The target is the molybdopterin synthase sulfur carrier subunit.

Target sequence: MKVTVKYFGLVAEAADKFEEVLEFNGELTASELKAQCLNGLAIADKDSVQIAVNQNLDDKITLKDGDEVALLPPFAGG

Starting nanobody, numbered sequentially along its chain: QVQLVESGGGVVQTGDSLMLSCTVSGHIPGVWGYGWFRQTPRKQREFVAAILVKDDFPIYGNSVKGRFTVSRDNAKNMVYLRMNSLKPEDTAVYFCAVDLDPRTAISGPENYNYWGQGTQVTVSS

The predicted pose of the binder on its target:
């Protein structure tokens, strides 16, 4: 399974990248992918980073081959 | 000096399409994104859609998935929301807004710096 991950705003700054393609064996949810991509990054509230799958905000969907995931800035202070 | 004015609202039937426009007047340096929100009485403003300026990257709320399209025309300082397959549940006052901060959540209405006055959309069953 191949997924394109795009990083925006402060998430892009913390990751020092704008985009990557990741490969996985088996199923993965959007929230699980977010956790892997943000692991080790200097982001104060990783849980509040927003995720869009194919341009729709959704953190619970199971990802499919060819999906596009956007990681978007969290709400500051919360 | 900076003003946002929504237009294109009205009364339509279930299944109809409608396009809202947001005219942005005044110069706003450093726009992160433009958002569309909607509100019904006694509810908080609901995120509908946004477009991030850097790549014209659209983001949609789950309630409008597959039905709405956000776009903009930078030369005219216009932001658009095309609404297809309208349902009675889409009845609300629709607002456009500007977010200036790339550190903030695009879906959070509290993160927006400038707001329009809103335009009413009413979808009859």
């Amino acid at each position: 399974m191949k997924v394109t991950v795009k990083y925006f705003g402060l998430v892009a700054e913390a990751a020092d990248k704008f985009e990557e393609v990741l490969e996985f064996n088996g199923e993965l949810t959007a929230s699980e992918l977010k956790a892997q991509c943000l692991n080790g990054l200097a982001i104060a509230d990783k849980d509040s980073v927003q995720i869009a799958v194919n341009q729709n905000l959704d953190d619970k969907i199971t990802l499919k081959d060819g999906d596009e995931v956007a990681l978007l800035p969290p709400f500051a202070g919360g | 000096q900076v003003q946002l004015v929504e237009s294109g609202g009205g009364v339509v039937q279930t299944g109809d399409s409608l396009m809202l426009s947001c005219t942005v007047s005044g110069h706003i340096p450093g726009v992160w994104g433009y958002g569309w929100f909607r509100q019904t009485p006694r509810k908080q403003r609901e995120f509908v859609a946004a477009i991030l300026v850097k790549d014209d990257f659209p983001i949609y709320g789950n309630s409008v998935k597959g039905r709405f399209t956000v776009s903009r025309d930078n030369a005219k300082n216009m932001v658009y929301l095309r609404m297809n397959s309208l349902k009675p549940e889409d009845t609300a006052v629709y607002f456009c807004a500007v977010d200036l901060d790339p550190r903030t959540a695009i879906s959070g209405p509290e993160n927006y710096n400038y707001w329009g006055q809103g335009t009413q959309v009413t979808v009859s069953s």

All structures and binding outcomes here were computed from models, not measured.

## Variant 1: CDR2 and CDR3

Swapping P58Q in CDR2 and A105L in CDR3 gave a large predicted loss. The binder's P58 had rested against target Q55, while A105 had nestled against target Q50 and F75 and made a backbone hydrogen bond with P74. The variant could not be placed reliably on the target. Leucine may have been too bulky for alanine's niche, but either swap could have been responsible.

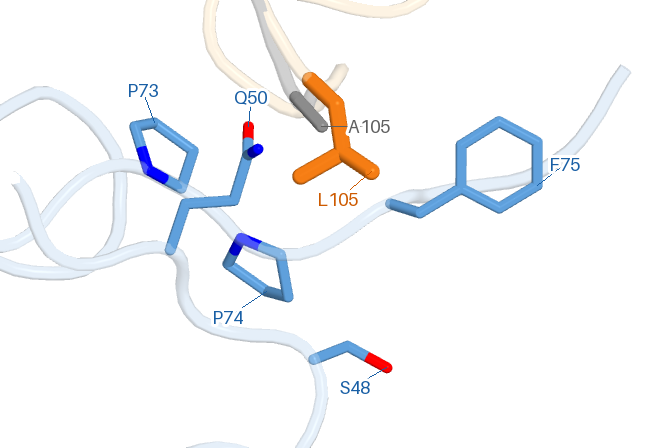
A105L near target Q50, P74 and F75, with the old side chain gray, the new one orange and target residues blue. In every panel, a dashed line is a polar contact in that particular model; a bond that most other predictions lack is treated as absent in the text.

## Variant 2: Aspartate and tyrosine

P58D with R103Y was predicted to impair binding. D58 traded proline's packing on target Q55 for a hydrogen bond involving the backbone. In CDR3, Y103 kept arginine's contact with target L10 and also touched and hydrogen-bonded to E13. Elsewhere, binder D55 settled against target F8, and binder F57 lost touch with target E68. The added hydrogen bonds did not make a better design.

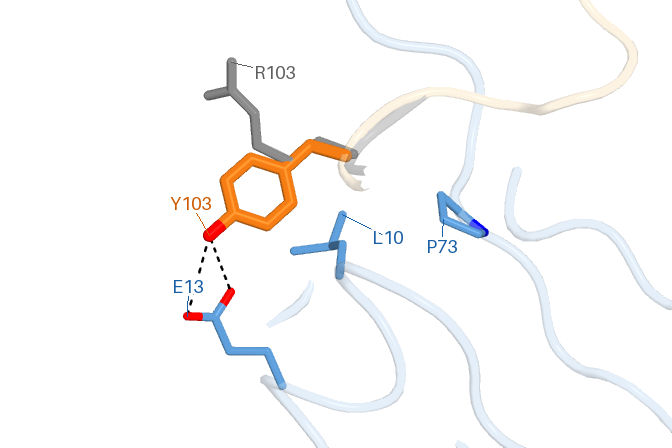
R103Y beside target L10, E13 and P73.

## Variant 3: Larger rings

The pair F57W and T104F was predicted to be deleterious. The binder's F57, in CDR2, had lain against target F8, Q55, E68 and A70; tryptophan kept these partners and reached K6. In CDR3, T104 had only grazed target P73 and P74, whereas phenylalanine leaned on A76. The broader contact did not explain the loss.

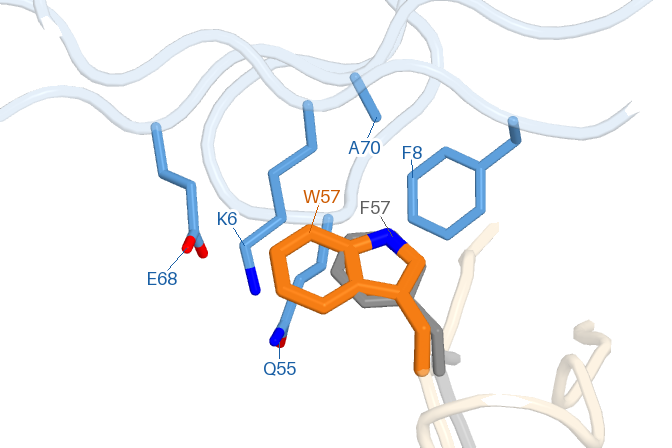
F57W among target K6, F8, Q55, E68 and A70.

## Variant 4: Neighbors in CDR3

A large predicted loss followed T104V and A105L. Binder position 104 had scarcely engaged the target, but A105 had held its P74 and F75 region, and no dependable bound arrangement emerged after the swaps. A105L had now appeared in two such variants, which suggested limited room there, although it was never tested alone.

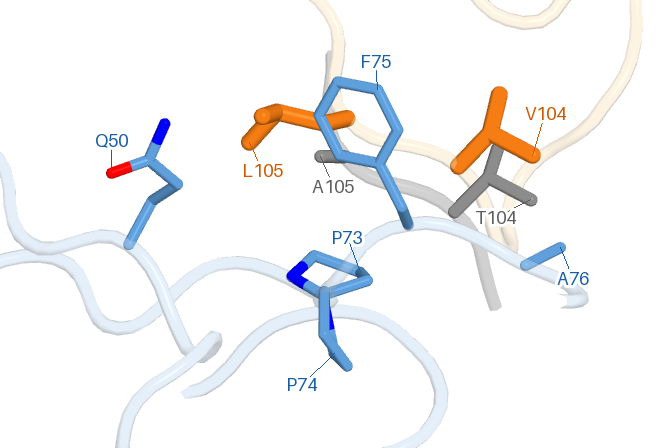
T104V and A105L near target Q50, P74, F75 and A76.

## Variant 5: Consecutive prolines

R103P together with T104P was predicted to impair binding severely. Neither proline kept a stable contact, and the binder shifted. Its P102 lost a backbone hydrogen bond to target L10, and A105 let go of target P74 and F75. New contacts, from binder A50 and D99 to target F75 and from binder I59 to target A52, did not compensate. Proline restricts backbone angles, so the pair probably bent CDR3 away from its binding shape.

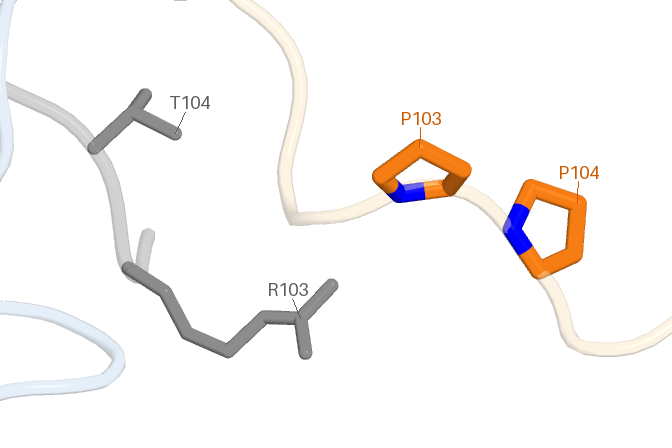
R103P and T104P, with the old binder laid onto the new pose.

## Variant 6: Branched side chains

Combining P58I with I106L produced a large predicted loss. The binder's P58 had sat against target Q55, and I106, in CDR3, had only brushed Q50. The variant had no trustworthy placement. Removing the CDR2 proline seemed the more drastic change, but the two effects could not be separated.

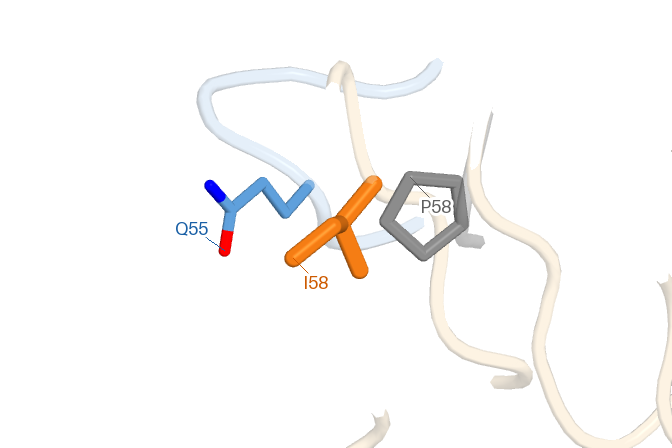
P58I beside target Q55.

## Variant 7: Lysine and proline

P102K and T104P, both in CDR3, were predicted to be strongly deleterious. The binder's P102 had supplied the backbone hydrogen bond to target L10, with T104 at the edge of the interface. Modelling left the new binding mode uncertain. T104P, shared with variant 5, may have distorted the loop, though the lysine could also have contributed.

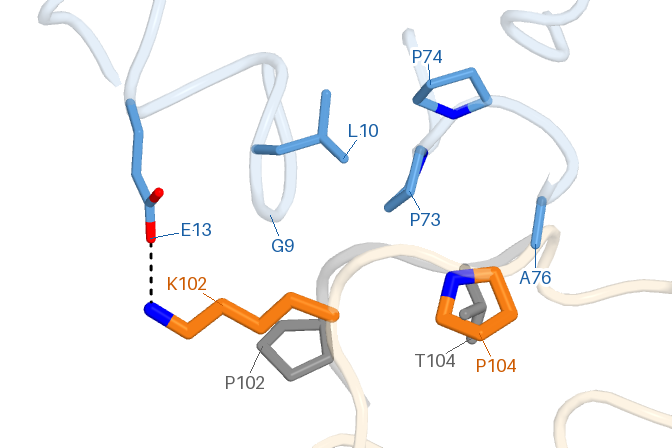
P102K and T104P near target G9, L10, E13, P73 and P74.

## Variant 8: Leucine and serine

K54L in CDR2 plus P102S in CDR3 gave a predicted loss. The binder's K54 had lain against target F18, whereas leucine found no lasting partner. S102 preserved the backbone hydrogen bond to target L10, so that bond did not require proline. Lysine's longer reach may have mattered, but its swap was not isolated.

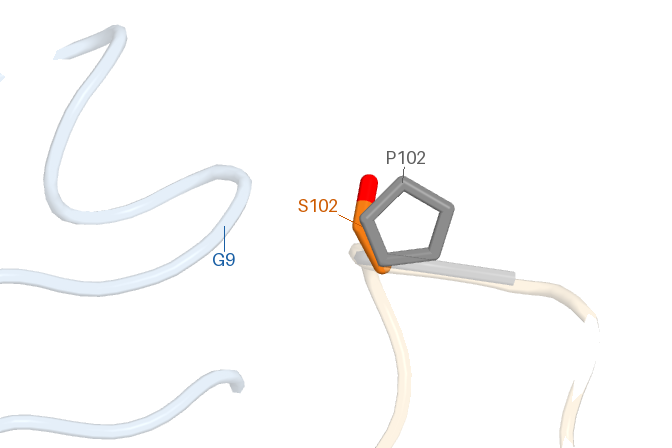
P102S beside target G9.

## Variant 9: An amide in CDR2

On its own, I59N was predicted to impair binding greatly. The binder's isoleucine had packed against target L57 and L72, and with asparagine no convincing complex was obtained. A polar amide is costly to bury between leucines, so position 59 probably served as a hydrophobic anchor.

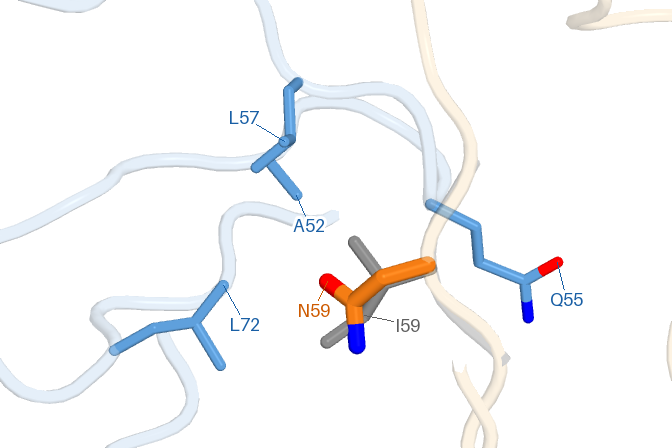
I59N near target A52, Q55, L57 and L72, with the variant laid onto the earlier design's pose.

## Variant 10: Removing a charge

The CDR2 swap D55L was predicted to be neutral. The binder's aspartate had only skimmed target F8, and leucine made no consistent contact. A hydrophobic side chain apparently offered little at a position that hardly met the target. The starting design remained the running best.

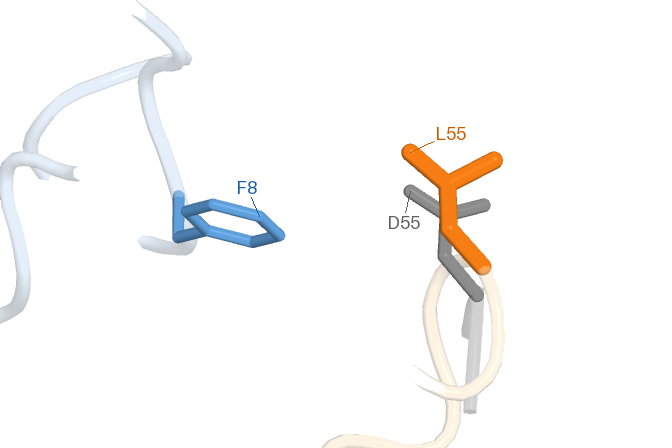
D55L near target F8.

## Variant 11: Arginine and valine

With P58R and T104V came a large predicted loss. Binder R58 kept only a faint contact with target Q55, and neighboring F57 again parted from target E68. V104 reached target A76, without offsetting the damage. As in variant 2, replacing P58 may have disturbed the residue before it.

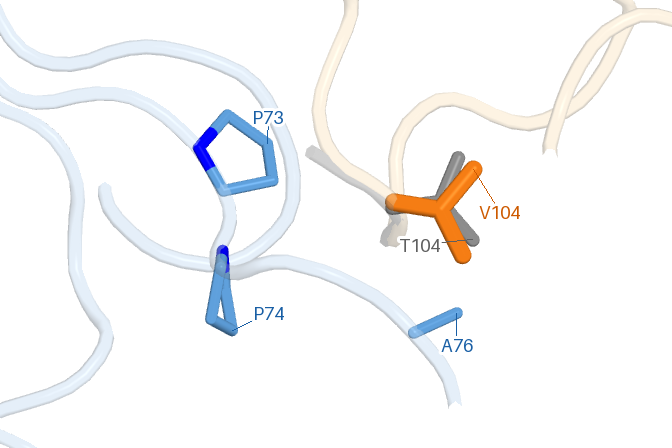
T104V near target P73, P74 and A76.

## Variant 12: Tyrosine and aspartate

F57Y with P102D was predicted to improve binding. Binder Y57 retained phenylalanine's contacts, reached target K6 and hydrogen-bonded to E68, whose carboxylate is a natural partner for a tyrosine hydroxyl. Binder D102 kept the backbone bond to target L10 and added packing on G9, although its negative charge lay close to E13. Either swap, or both, could have produced the gain. Both were carried forward in the new running best.

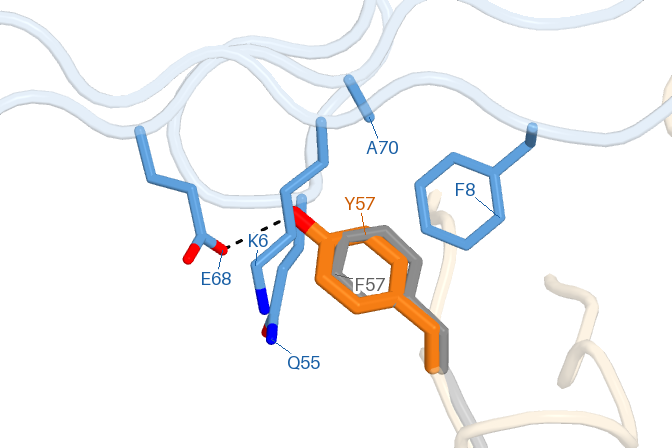
F57Y among target K6, F8, Q55, E68 and A70.

## Variant 13: Histidine in CDR3

R103H was predicted to be neutral relative to the new running best. Like arginine, the binder's histidine lay against target L10, and it added a hydrogen bond to E13. Meanwhile binder T104 lost a contact it had with target A76 in the running best. As in variant 2, a bond to E13 came with no net benefit, and R103 stayed.

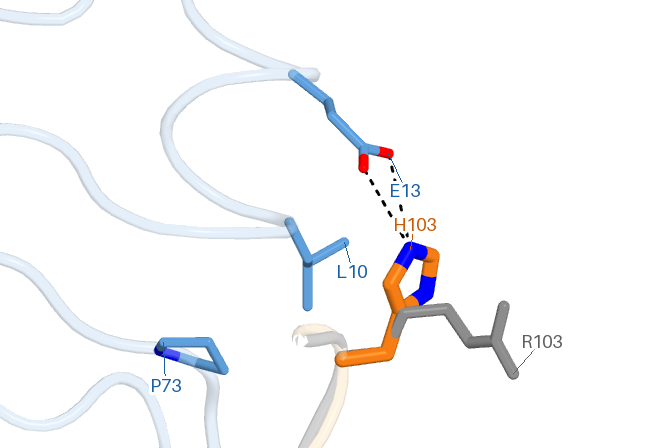
R103H beside target L10, E13 and P73.

## Variant 14: Paired tryptophans

Introducing Y57W and T104W led to a predicted loss. Binder W57 gave up tyrosine's hydrogen bond to target E68 and its contact with A70. W104 spread onto target F75 as well as A76. Tryptophan may have fitted position 57 less well than the smaller rings, but here, as in variant 3, a bulky residue at 104 came with it.

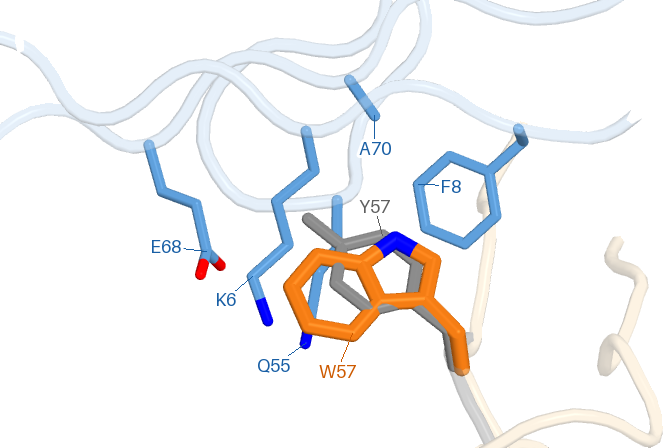
Y57W among target K6, F8, Q55, E68 and A70.

## Variant 15: Methionine in CDR2

P58M alone was predicted to be deleterious. The binder's methionine still packed against target Q55 and added a hydrogen bond involving the backbone, so no missing contact explained the loss. Proline may have held this stretch in a shape suited to binding, an inference consistent with the losses in every variant that replaced it.

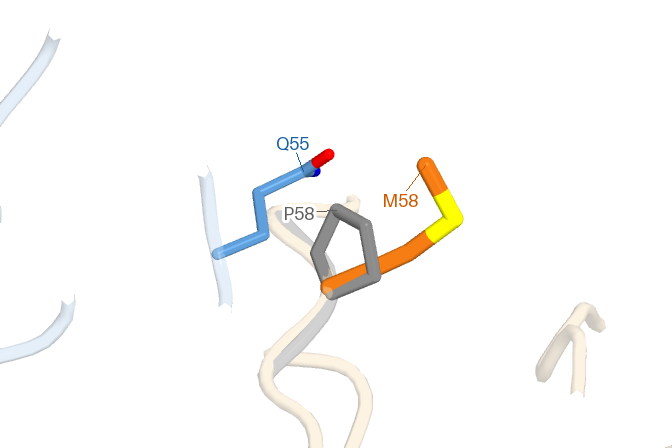
P58M beside target Q55.

## Variant 16: A methyl group in CDR1

G33A yielded a predicted gain. Neither glycine nor alanine at this binder position made steady contact with the target. Elsewhere, binder I59 gained packing on target A52, while T104 lost its contact with A76. The effect was probably indirect: alanine is less flexible than glycine and may have steadied the binder next to W32, which lay against target F8, G9 and P73. The swap was kept.

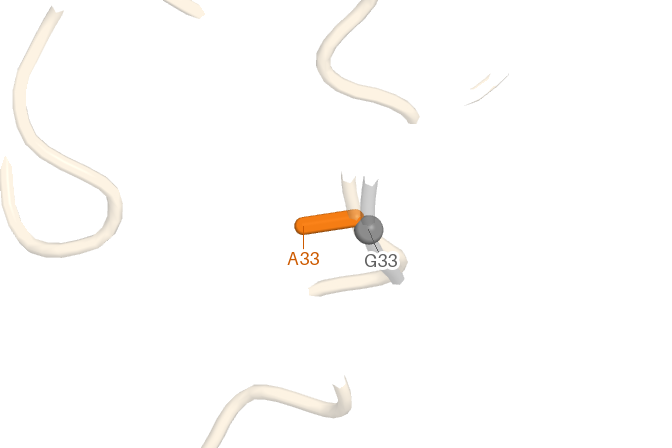
G33A, with no target residue close enough to be drawn.

## What the predictions favor

The best design overall carried G33A, F57Y and P102D, a large predicted gain over the start, and its interface was modelled with confidence.

Final sequence: QVQLVESGGGVVQTGDSLMLSCTVSGHIPGVWAYGWFRQTPRKQREFVAAILVKDDYPIYGNSVKGRFTVSRDNAKNMVYLRMNSLKPEDTAVYFCAVDLDDRTAISGPENYNYWGQGTQVTVSS

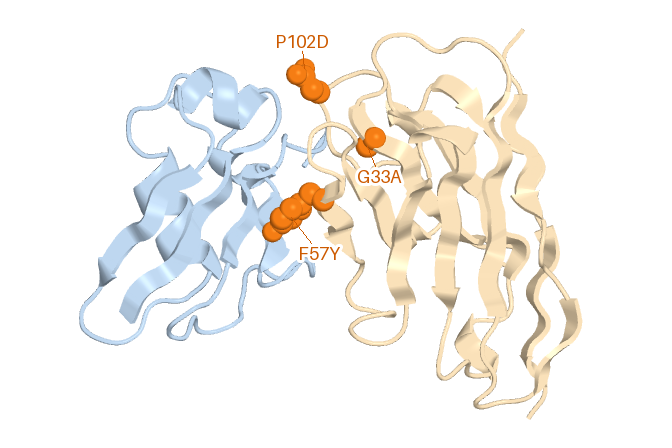
The whole final complex, with the target pale blue, the binder pale orange and the side chains that differ from the start as orange spheres.

The predictions favor hydrophobic coverage of the target's strand surface, with hydrogen bonds at its edges. Binder W32, L52 and Y57 gathered around target F8, and tyrosine also suited the nearby E68. Binder position 59 appears to need a nonpolar side chain such as isoleucine for target A52, L57 and L72, and position 58 is best left as proline. Framework residues took part too, though they were never varied: F47 met target L57, K65 met N56, and Y60 made backbone hydrogen bonds with Q55 and L57.

In CDR3, the predictions favor preserving the backbone bonds from position 102 to target L10 and from a small A105 to target P74, along with the bond from S107 to target Q50. Aspartate was compatible with position 102, and either arginine or histidine could cover target L10 from 103. Just behind the interface, alanine was preferred to glycine at binder position 33.

The clearest things to avoid are asparagine at binder position 59 and replacement of P58. Tryptophan at 57, prolines at 103 and 104, large rings at 104 and leucine at 105 also look unfavorable, though each was seen only in combination. Extra contacts with target E13 or A76 were not enough to improve predicted binding.